# Reshaping a minibinder for a HEPN AbiJ protein

The target is a HEPN AbiJ-N-terminal domain-containing protein from Eubacteriales.

Target sequence: MGFAERNGFVKEKTVQVDEIDRSLRNRLYNMVHRFSESSPMIHEELEYVVDRLGYQVESTTNRNWYIINTVLEGEDSSIPWYMPYEVIELFFEAKRLHCKECEYRSDDSCEYCGYTEWFRNVTTDINIMLEQEKSGYRLLNDKFVNIISDEELQEINKIIDSPYQAVKIHINKALALYSDKKKPDYENSIKESISAVESLCCIITGATGSQATLGSTLKKLEKDGGVVIHGAMKTAFEKLYGYTSDSDGIRHGGIDFTNAPAEDAKYMLVSCSAFINYLIEKQSKIKN

Starting binder: GAELEVAGYMPDGKKRPVKARILDEEDEDPNFGWVEIEVPKTGKTYRVRAPVDPMLSDADTVTAYEDGEPIDDEKALHRLADVARHVLRKLR

Predicted starting complex, target first:
């Protein structure tokens, strides 16, 4: 909180969910330019971003920058207000593609481009700025999401950083479906969040095939996986995360997420992530 | 000079690790610098004059040589300039 706000000379901003004010827009612009200065492949990255935004790619770096700057500046009313977020996501995407195709990249780090450190540092800096400017969005796993609680973001990040590939795939898909700016899919986001829990429960219990269902594996966590949870918690999770009764005898008394609103999808994404992290912690203590 | 290892797109369009260093030669314009880029895999050496400012990295402002021969391919000049500017900004 700055001097003017602390002393009541200006009012605190409200959280910006469907707009970007001038200050936030200027700082997003500054972030794009600052993090591009260190790229040894900026010409290629600009071509990628310009193409993906749907503009004609220019032959020169400065003309492609002119296009990007026009999109960022917000002076053209035909350009949607959210475009600075799109631009940043596309730059992250371009760098991921270059990194993925790199012959000399190790799985954990790359010394030649510095992209591993870049992704971490830039994400941190953008999120600090977004909090200061009261943006309703945070950058998580290369995407802007409408989740601003540090605790909620940390629960999701723990899964993304975990070794459980199947669980990460489902959480990333749930995040993508929730965060799609053009056509979010909240019902399928919820299904993917629940599938992430199911995947972990299957890993813990060793269940495969027809026994690899959420309802079945939740009941068998102690017996088959050695993971003990309080009976009331188990019952609550069974009700919250339960699917059809056809495969494991659980009745259709659970929550119906058909036509789910955004807040339901967010709740399920965060609560499933927290449950996954809880189970991982319980399992890690069994192994010593 | 100091030497930097970096990956970038070479004139052949392939992303390759290179060894790069700033050349001792002074440019009359302080906004420009000369960088030597060695590509171990191909054995090619590039000498590149590029602007430090990323907004000025057009082909018109870039001069480059492949093993002593001038390069006039616009895409190749941009690729080499991106690497050269990165080196200039990291080491200067």
């Amino acid at each position: 909180m700055g001097f003017a706000e602390r002393n009541g000379f200006v009012k605190e901003k409200t959280v910006q969910v469907d707009e970007i004010d001038r200050s936030l827009r200027n700082r997003l612009y500054n972030m794009v330019h600052r993090f591009s200065e260190s790229s040894p492949m900026i010409h290629e990255e600009l071509e990628y971003v310009v193409d993906r935004l749907g503009y004609q790619v220019e032959s020169t770096t400065n003309r492609n920058w002119y296009i990007i700057n026009t999109v960022l500046e917000g002076e053209d009313s035909s350009i949607p207000w959210y475009m600075p977020y799109e631009v940043i996501e596309l730059f992250f995407e371009a760098k991921r593609l270059h990194c993925k195709e790199c012959e000399y990249r190790s799985d954990d780090s790359c010394e030649y481009c510095g992209y591993t450190e870049w992704f971490r540092n830039v994400t941190t800096d953008i999120n600090i700025m977004l909090e200061q400017e009261k943006s309703g969005y945070r950058l998580l796993n290369d995407k802007f999401v409408n989740i601003i609680s540090d605790e909620e973001l940390q629960e999701i990040n723990k899964i993304i950083d975990s070794p459980y590939q199947a669980v990460k795939i489902h959480i990333n898909k749930a995040l993508a479906l929730y965060s799609d700016k053009k056509k979010p899919d909240y019902e399928n986001s919820i299904k993917e969040s629940i599938s992430a829990v199911e995947s972990l429960c299957c890993i813990i219990t060793g269940a495969t095939g027809s026994q690899a269902t959420l309802g079945s594996t939740l009941k068998k966590l102690e017996k088959d996986g050695g993971v003990v949870i309080h009976g009331a918690m188990k019952t609550a999770f069974e009700k919250l995360y339960g699917y059809t009764s056809d495969s494991d005898g659980i009745r259709h008394g659970g929550i119906d997420f058909t036509n789910a609103p955004a807040e339901d999808a967010k709740y399920m994404l965060v609560s499933c992530s927290a449950f996954i992290n809880y189970l991982i912690e319980k399992q890690s203590k069994i192994k010593n | 000079g100091a030497e930097l290892e970096v990956a970038g797109y070479m004139p052949d369009g392939k992303k390759r690790p290179v060894k790069a260093r700033i050349l001792d030669e002074e440019d009359e314009d302080p906004n420009f610098g000369w960088v030597e880029i060695e590509v171990p895999k191909t054995g090619k050496t590039y000498r590149v004059r590029a602007p430090v400012d990323p907004m000025l990295s057009d082909a018109d402002t870039v001069t480059a040589y492949e093993d002593g021969e001038p390069i006039d391919d616009e895409k190749a000049l941009h690729r080499l300039a991106d690497v050269a500017r990165h080196v200039l900004r990291k080491l200067r």

All structures and binding effects described here are computed, not measured, and may be mistaken.

## Trial 1: E5L+H78R+R85Y

The predicted effect of E5L+H78R+R85Y was neutral, so the starting design remained the running best. On the binder's helix, R78 stayed against target H43 but traded contact with T60 for a hydrogen bond to the S59 backbone. Binder Y85 only grazed the target, like the arginine before it. On the first strand, L5 met target Y112 just as glutamate had.

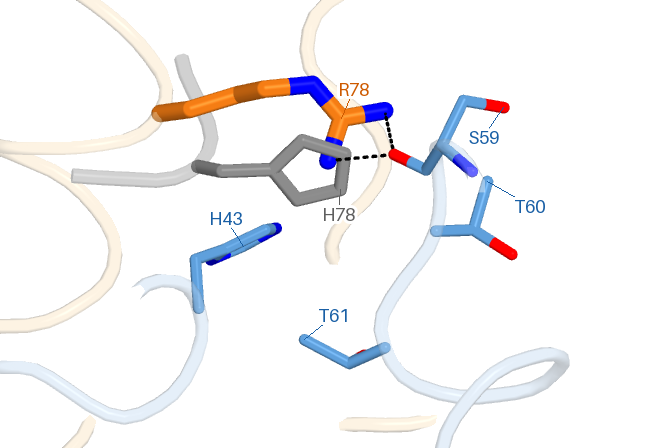
H78R near target H43, S59, T60 and T61, with the old side chain gray, the new one orange and the target blue. Only one of the repeated predictions is pictured each time, with dashes for its possible hydrogen bonds; only those that persist from model to model count as bonds in the text.

## Trial 2: E5L+H78Y

The calculation favored E5L+H78Y, which became the running best. Binder L5 again lay against target Y112, while Y78 kept both of histidine's partners, target H43 and T60. The larger ring may cover that patch better, although neither substitution was tested alone.

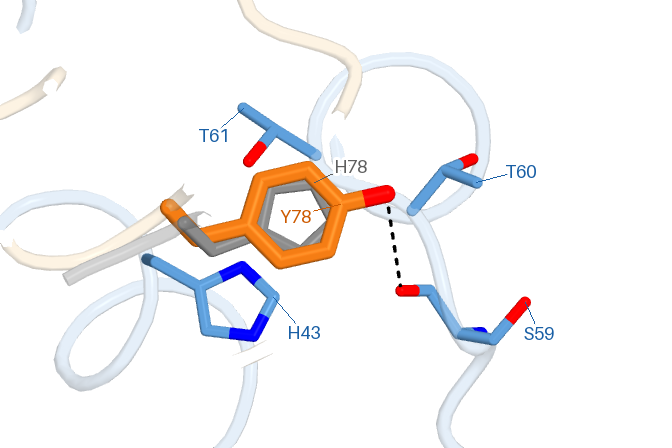
H78Y beside target H43 and T60.

## Trial 3: L5D+P17R+V18A

L5D+P17R+V18A had a negative predicted effect and was dropped. On the binder's second strand, R17 kept proline's contacts with target Y104 and Y112 and added a hydrogen bond to Y112. Binder D5 still touched that tyrosine, A18 lost a marginal contact with it, and V6 left target P40. Placing two charges against an aromatic patch may have cost more than the new bond returned.

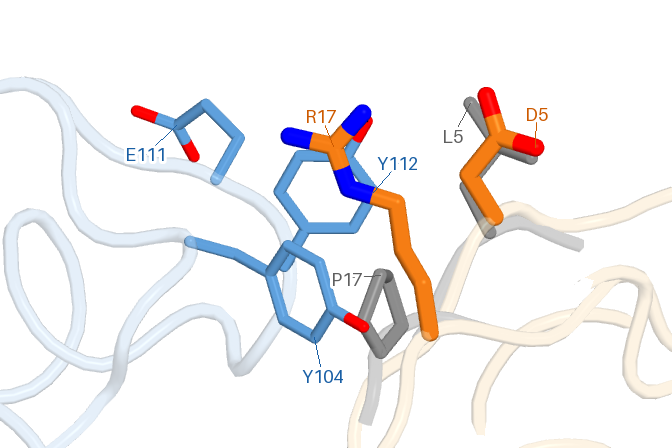
P17R and L5D around target Y104, E111 and Y112.

## Trial 4: V18T+K41R+P54I

For V18T+K41R+P54I the predicted effect was positive, and all three were carried forward. Binder loop residue P54 had touched only target E37, whereas isoleucine also reached I42, T61 and W65, plausibly filling a partly hydrophobic site. Binder R41 formed a salt bridge with target E103, where the running best's lysine had no lasting contact. Position 18 remained peripheral. Either loop substitution, or both, could explain the gain.

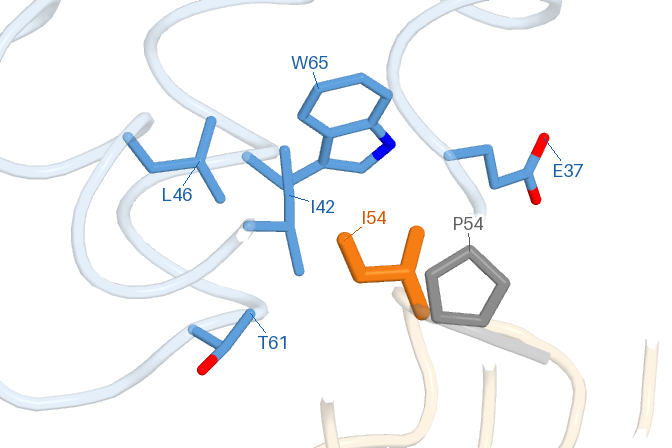
P54I among target E37, I42, T61 and W65.

## Trial 5: R16D+I54Q+D82Y

R16D+I54Q+D82Y was strongly disfavored by the calculation and discarded. No reliable binding arrangement emerged, leaving only the old contacts as clues. On the binder's helix, D82 had hydrogen-bonded to the backbone of target I42 and H43. These begin a helix, where exposed amide groups suit a small carboxylate, and tyrosine probably cannot stand in. Q54 also made a hydrophobic contact polar, while R16 had merely brushed target Y104.

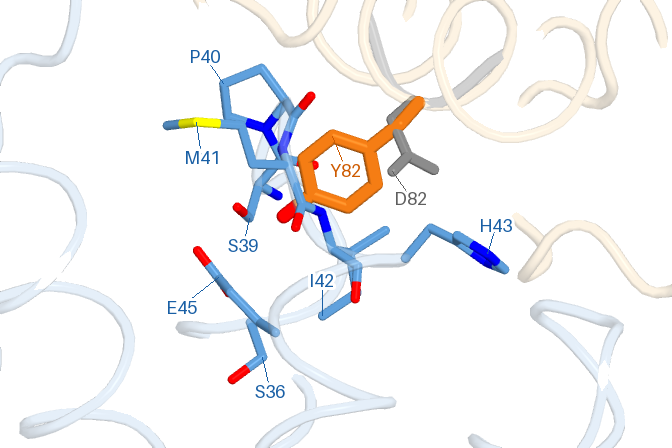
D82Y laid onto the earlier design's pose, near target P40 through H43.

## Trial 6: D58P+R79M+D82P

The predicted effect of D58P+R79M+D82P was strongly negative, and the running best stood. The variant could not be placed with confidence. It lacked the side chains that had linked binder D58 to target N62, R79 to target E44, and D82 to the target backbone. Proline may also have distorted the binder's helix.

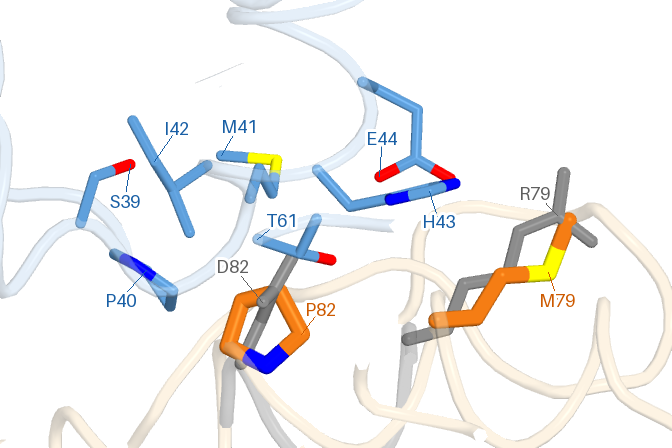
D82P and R79M overlaid on the earlier pose, with target I42, H43 and E44.

## Trial 7: P17F+R79L+R85F

The calculation heavily disfavored P17F+R79L+R85F, which was set aside. Its position on the target was uncertain. Binder L79 could not retain arginine's salt bridge with target E44, and F17 may have been too bulky for proline's place against target Y104 and Y112. Binder R85 had little contact to lose.

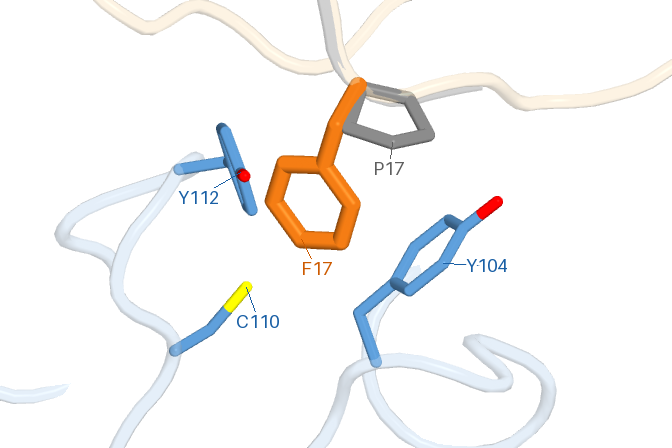
P17F superimposed on the earlier pose, beside target Y104 and Y112.

## Trial 8: I54P+M55N

I54P+M55N had a large negative predicted effect and was not kept. Restoring proline removed the binder loop's contacts from position 54 to target I42, T61 and W65. Next door, N55 lost methionine's contact with target W65 and its backbone hydrogen bond to N62, and binder S57 lost its bond to N62 too. Together, these losses suggest that hydrophobic side chains hold this loop in place.

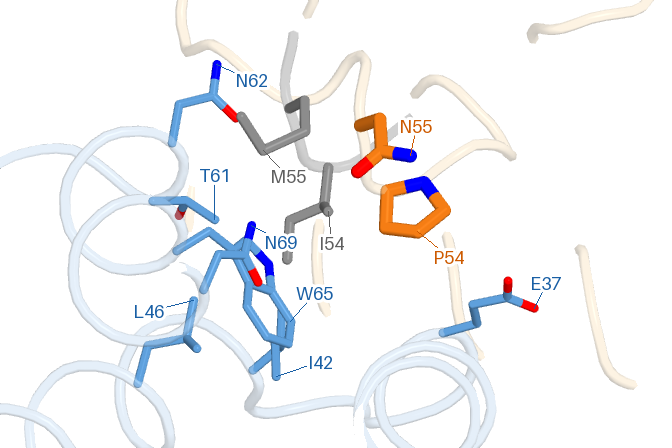
I54P and M55N near target I42, T61, N62 and W65.

## Trial 9: M55F+D82Q

With M55F+D82Q, the predicted effect was sharply negative, leaving the running best unchanged. The modelled complex was unreliable. Glutamine can form hydrogen bonds, but it is longer than binder D82 and uncharged, so it may fit poorly at target I42 and H43. Replacing flexible M55 with a rigid ring beside target W65 could also have contributed.

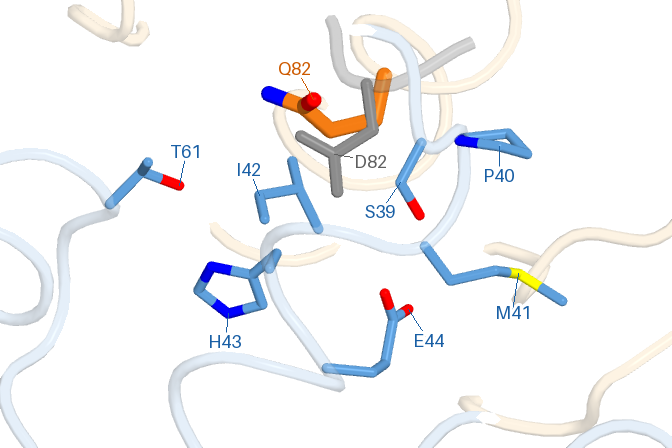
D82Q next to target P40 through H43.

## Trial 10: V6L+R16Y+D82E

V6L+R16Y+D82E was strongly disfavored by the calculation and dropped. Binder E82 still touched target I42 and H43 but lost aspartate's hydrogen bonds to their backbone, along with contact with P40 and M41. Binder L6 kept valine's contact with target P40, and position 16 gave up only a faint one with Y104. The likeliest reading is that position 82 needs aspartate's length as well as its charge.

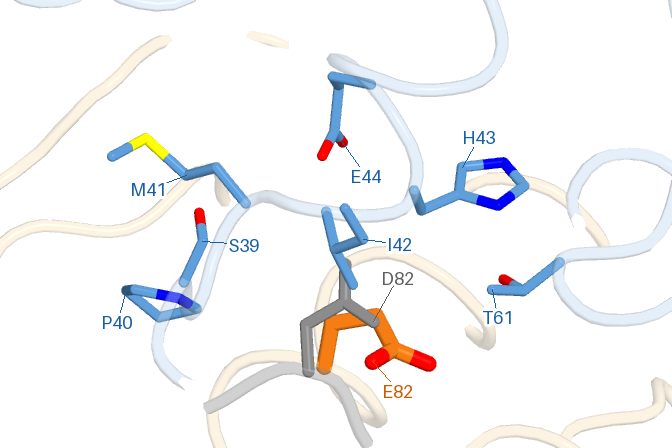
D82E with target P40, M41, I42 and H43.

## Trial 11: L5E+A7L+H86Y

The calculation favored L5E+A7L+H86Y, making it the running best. On the binder's first strand, L7 reached target Y104 as well as Y112, though alanine's backbone hydrogen bond to Y112 disappeared. On the helix, Y86 rested against target S38 and P40, giving up histidine's bond to the S38 backbone. The restored E5 still met target Y112, and unchanged R85 now bonded to the target backbone at E37 and S39. Broader side-chain contact may have helped outweigh the lost bonds.

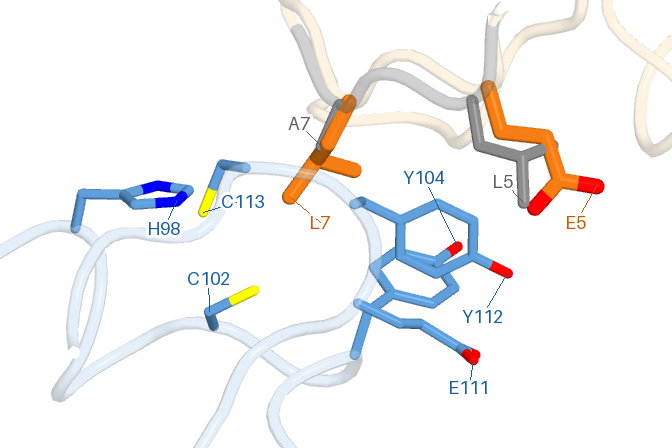
A7L and L5E by target Y104 and Y112.

## Trial 12: L7I+R85N

The predicted effect of L7I+R85N was strongly negative, so neither was retained. Binder I7 kept both target tyrosines and even recovered the backbone bond to Y112. The shorter N85, however, lost arginine's bonds to target E37 and S39, and binder R41 lost its salt bridge. Position 85 had tolerated replacement in trial 1, so arginine's reach may matter only once it engages the target backbone.

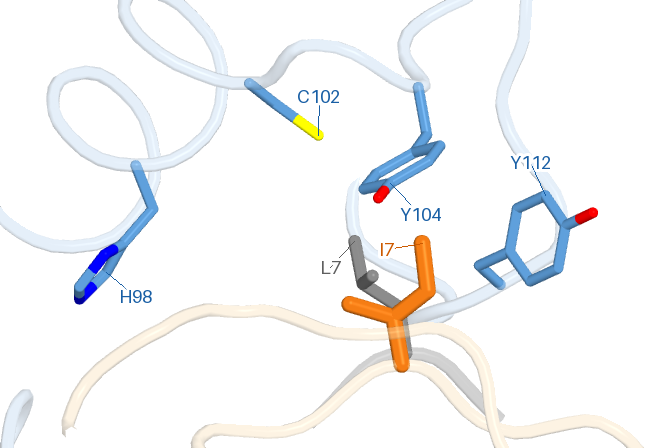
L7I alongside target Y104 and Y112.

## Trial 13: E5R+Y78Q+R79A

E5R+Y78Q+R79A was disfavored by the calculation and left behind. Binder R5 added a salt bridge with target E111, and Q78 kept tyrosine's partners while hydrogen-bonding to target T61. But A79 lost the bridge to target E44, and binder R41 and R85 lost their links to target E103 and S39, respectively. The new polar contacts apparently did not make up for the old.

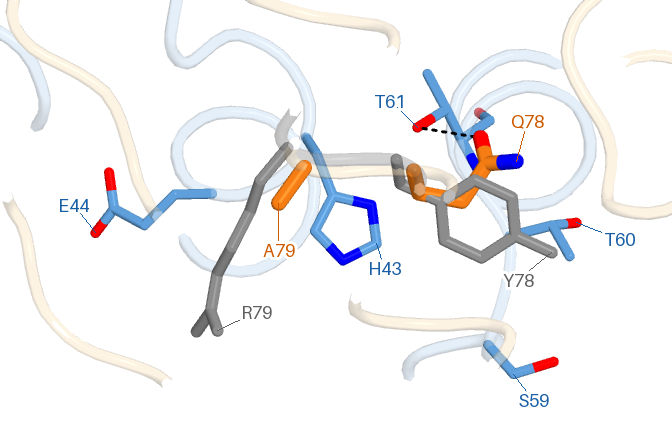
Y78Q and R79A near target H43, E44, T60 and T61.

## Trial 14: L7Y+R85Q

L7Y+R85Q gave a negative predicted effect, and the running best held. Binder Y7 extended leucine's contacts to target C102 and C113. Meanwhile Q85 lost arginine's bonds to the target backbone, and I54 slipped away from target S36 and E37. This again hints at a role for R85, though the tyrosine's own effect is unknown.

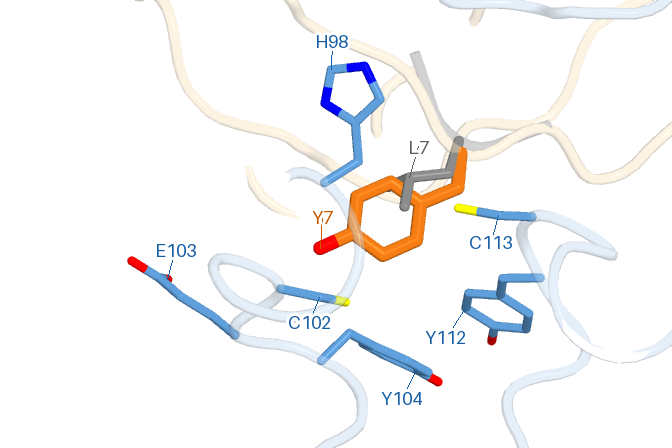
L7Y among target C102, Y104, Y112 and C113.

## Trial 15: R41Y+K75H+D82F

The calculation strongly disfavored R41Y+K75H+D82F, and it was discarded. No dependable complex was found. Binder R41 and K75 had formed salt bridges with target E103 and E47, which their largely neutral replacements are unlikely to match. At position 82, a phenyl ring cannot reproduce aspartate's hydrogen bonds.

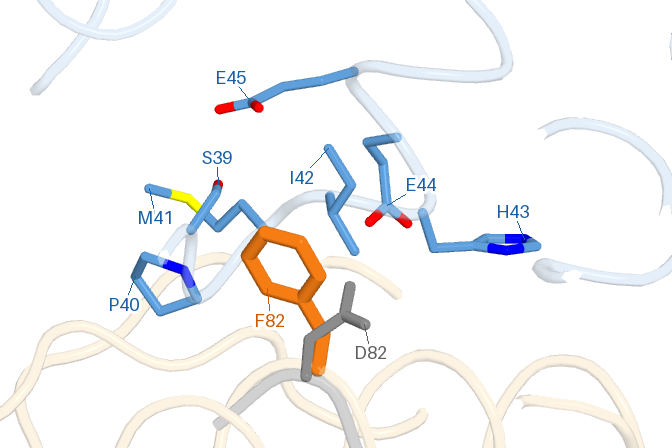
D82F placed on the earlier pose, near target P40 through H43.

## Trial 16: K15Y+R79I+R89Y

For K15Y+R79I+R89Y, the predicted effect was severely negative, and nothing was carried forward. The binding geometry was unresolved. On the binder's second strand, K15 had touched target M41 and hydrogen-bonded to H98, while helix residues R79 and R89 had paired with target E44 and E37. Removing three positive charges probably suited this acidic surface poorly.

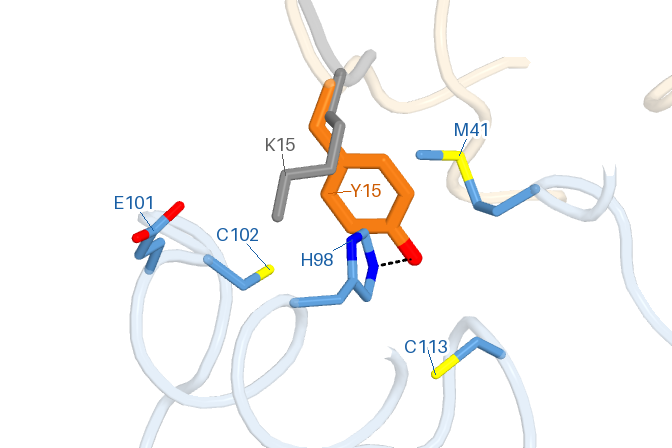
K15Y beside target M41, H98 and E101.

## Trial 17: S57L+R85N

S57L+R85N was heavily disfavored by the calculation and not adopted. In the binder loop, L57 lost serine's backbone hydrogen bond to target N62 and only skimmed the surface. Leucine has the same backbone groups, so its bulk may have shifted the loop. Binder N85 again lost the bonds to target E37 and S39.

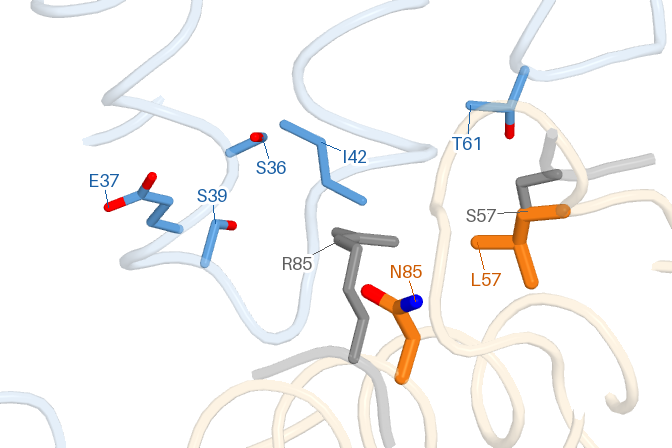
S57L and R85N with target E37, S39 and T61.

## What this target wants from a binder

The best design came from trial 11. It carried A7L+V18T+K41R+P54I+H78Y+H86Y, had a confidently modelled interface, and was strongly favored over the start by the calculation.

Final binder: GAELEVLGYMPDGKKRPTKARILDEEDEDPNFGWVEIEVPRTGKTYRVRAPVDIMLSDADTVTAYEDGEPIDDEKALYRLADVARYVLRKLR

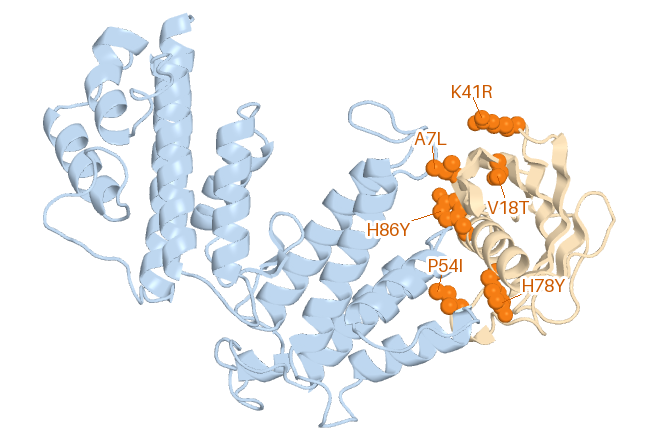
The final complex, with the target pale blue, the binder pale orange and side chains that differ from the start as orange spheres.

Because substitutions always came in groups, preferences at single positions are inferences. The predictions most consistently favor aspartate at binder position 82, bonded to the backbone of target I42 and H43. Every variant replacing it fared far worse, even with glutamate. Around it they favor long, positive side chains: binder R41, K75, R79 and R89 for target E103, E47, E44 and E37, respectively, plus K15 and R85 for hydrogen bonds to the target backbone.

They also favor hydrophobic binder residues I54 and M55 against target W65, L7 and P17 against target Y104 and Y112, and tyrosines at 78 and 86 against target H43 and P40, respectively. They argue against trading the positive charges for neutral side chains, shortening R85 once it is bonded, or disturbing the loop beside target N62. Extra contacts elsewhere did not rescue variants that made those changes.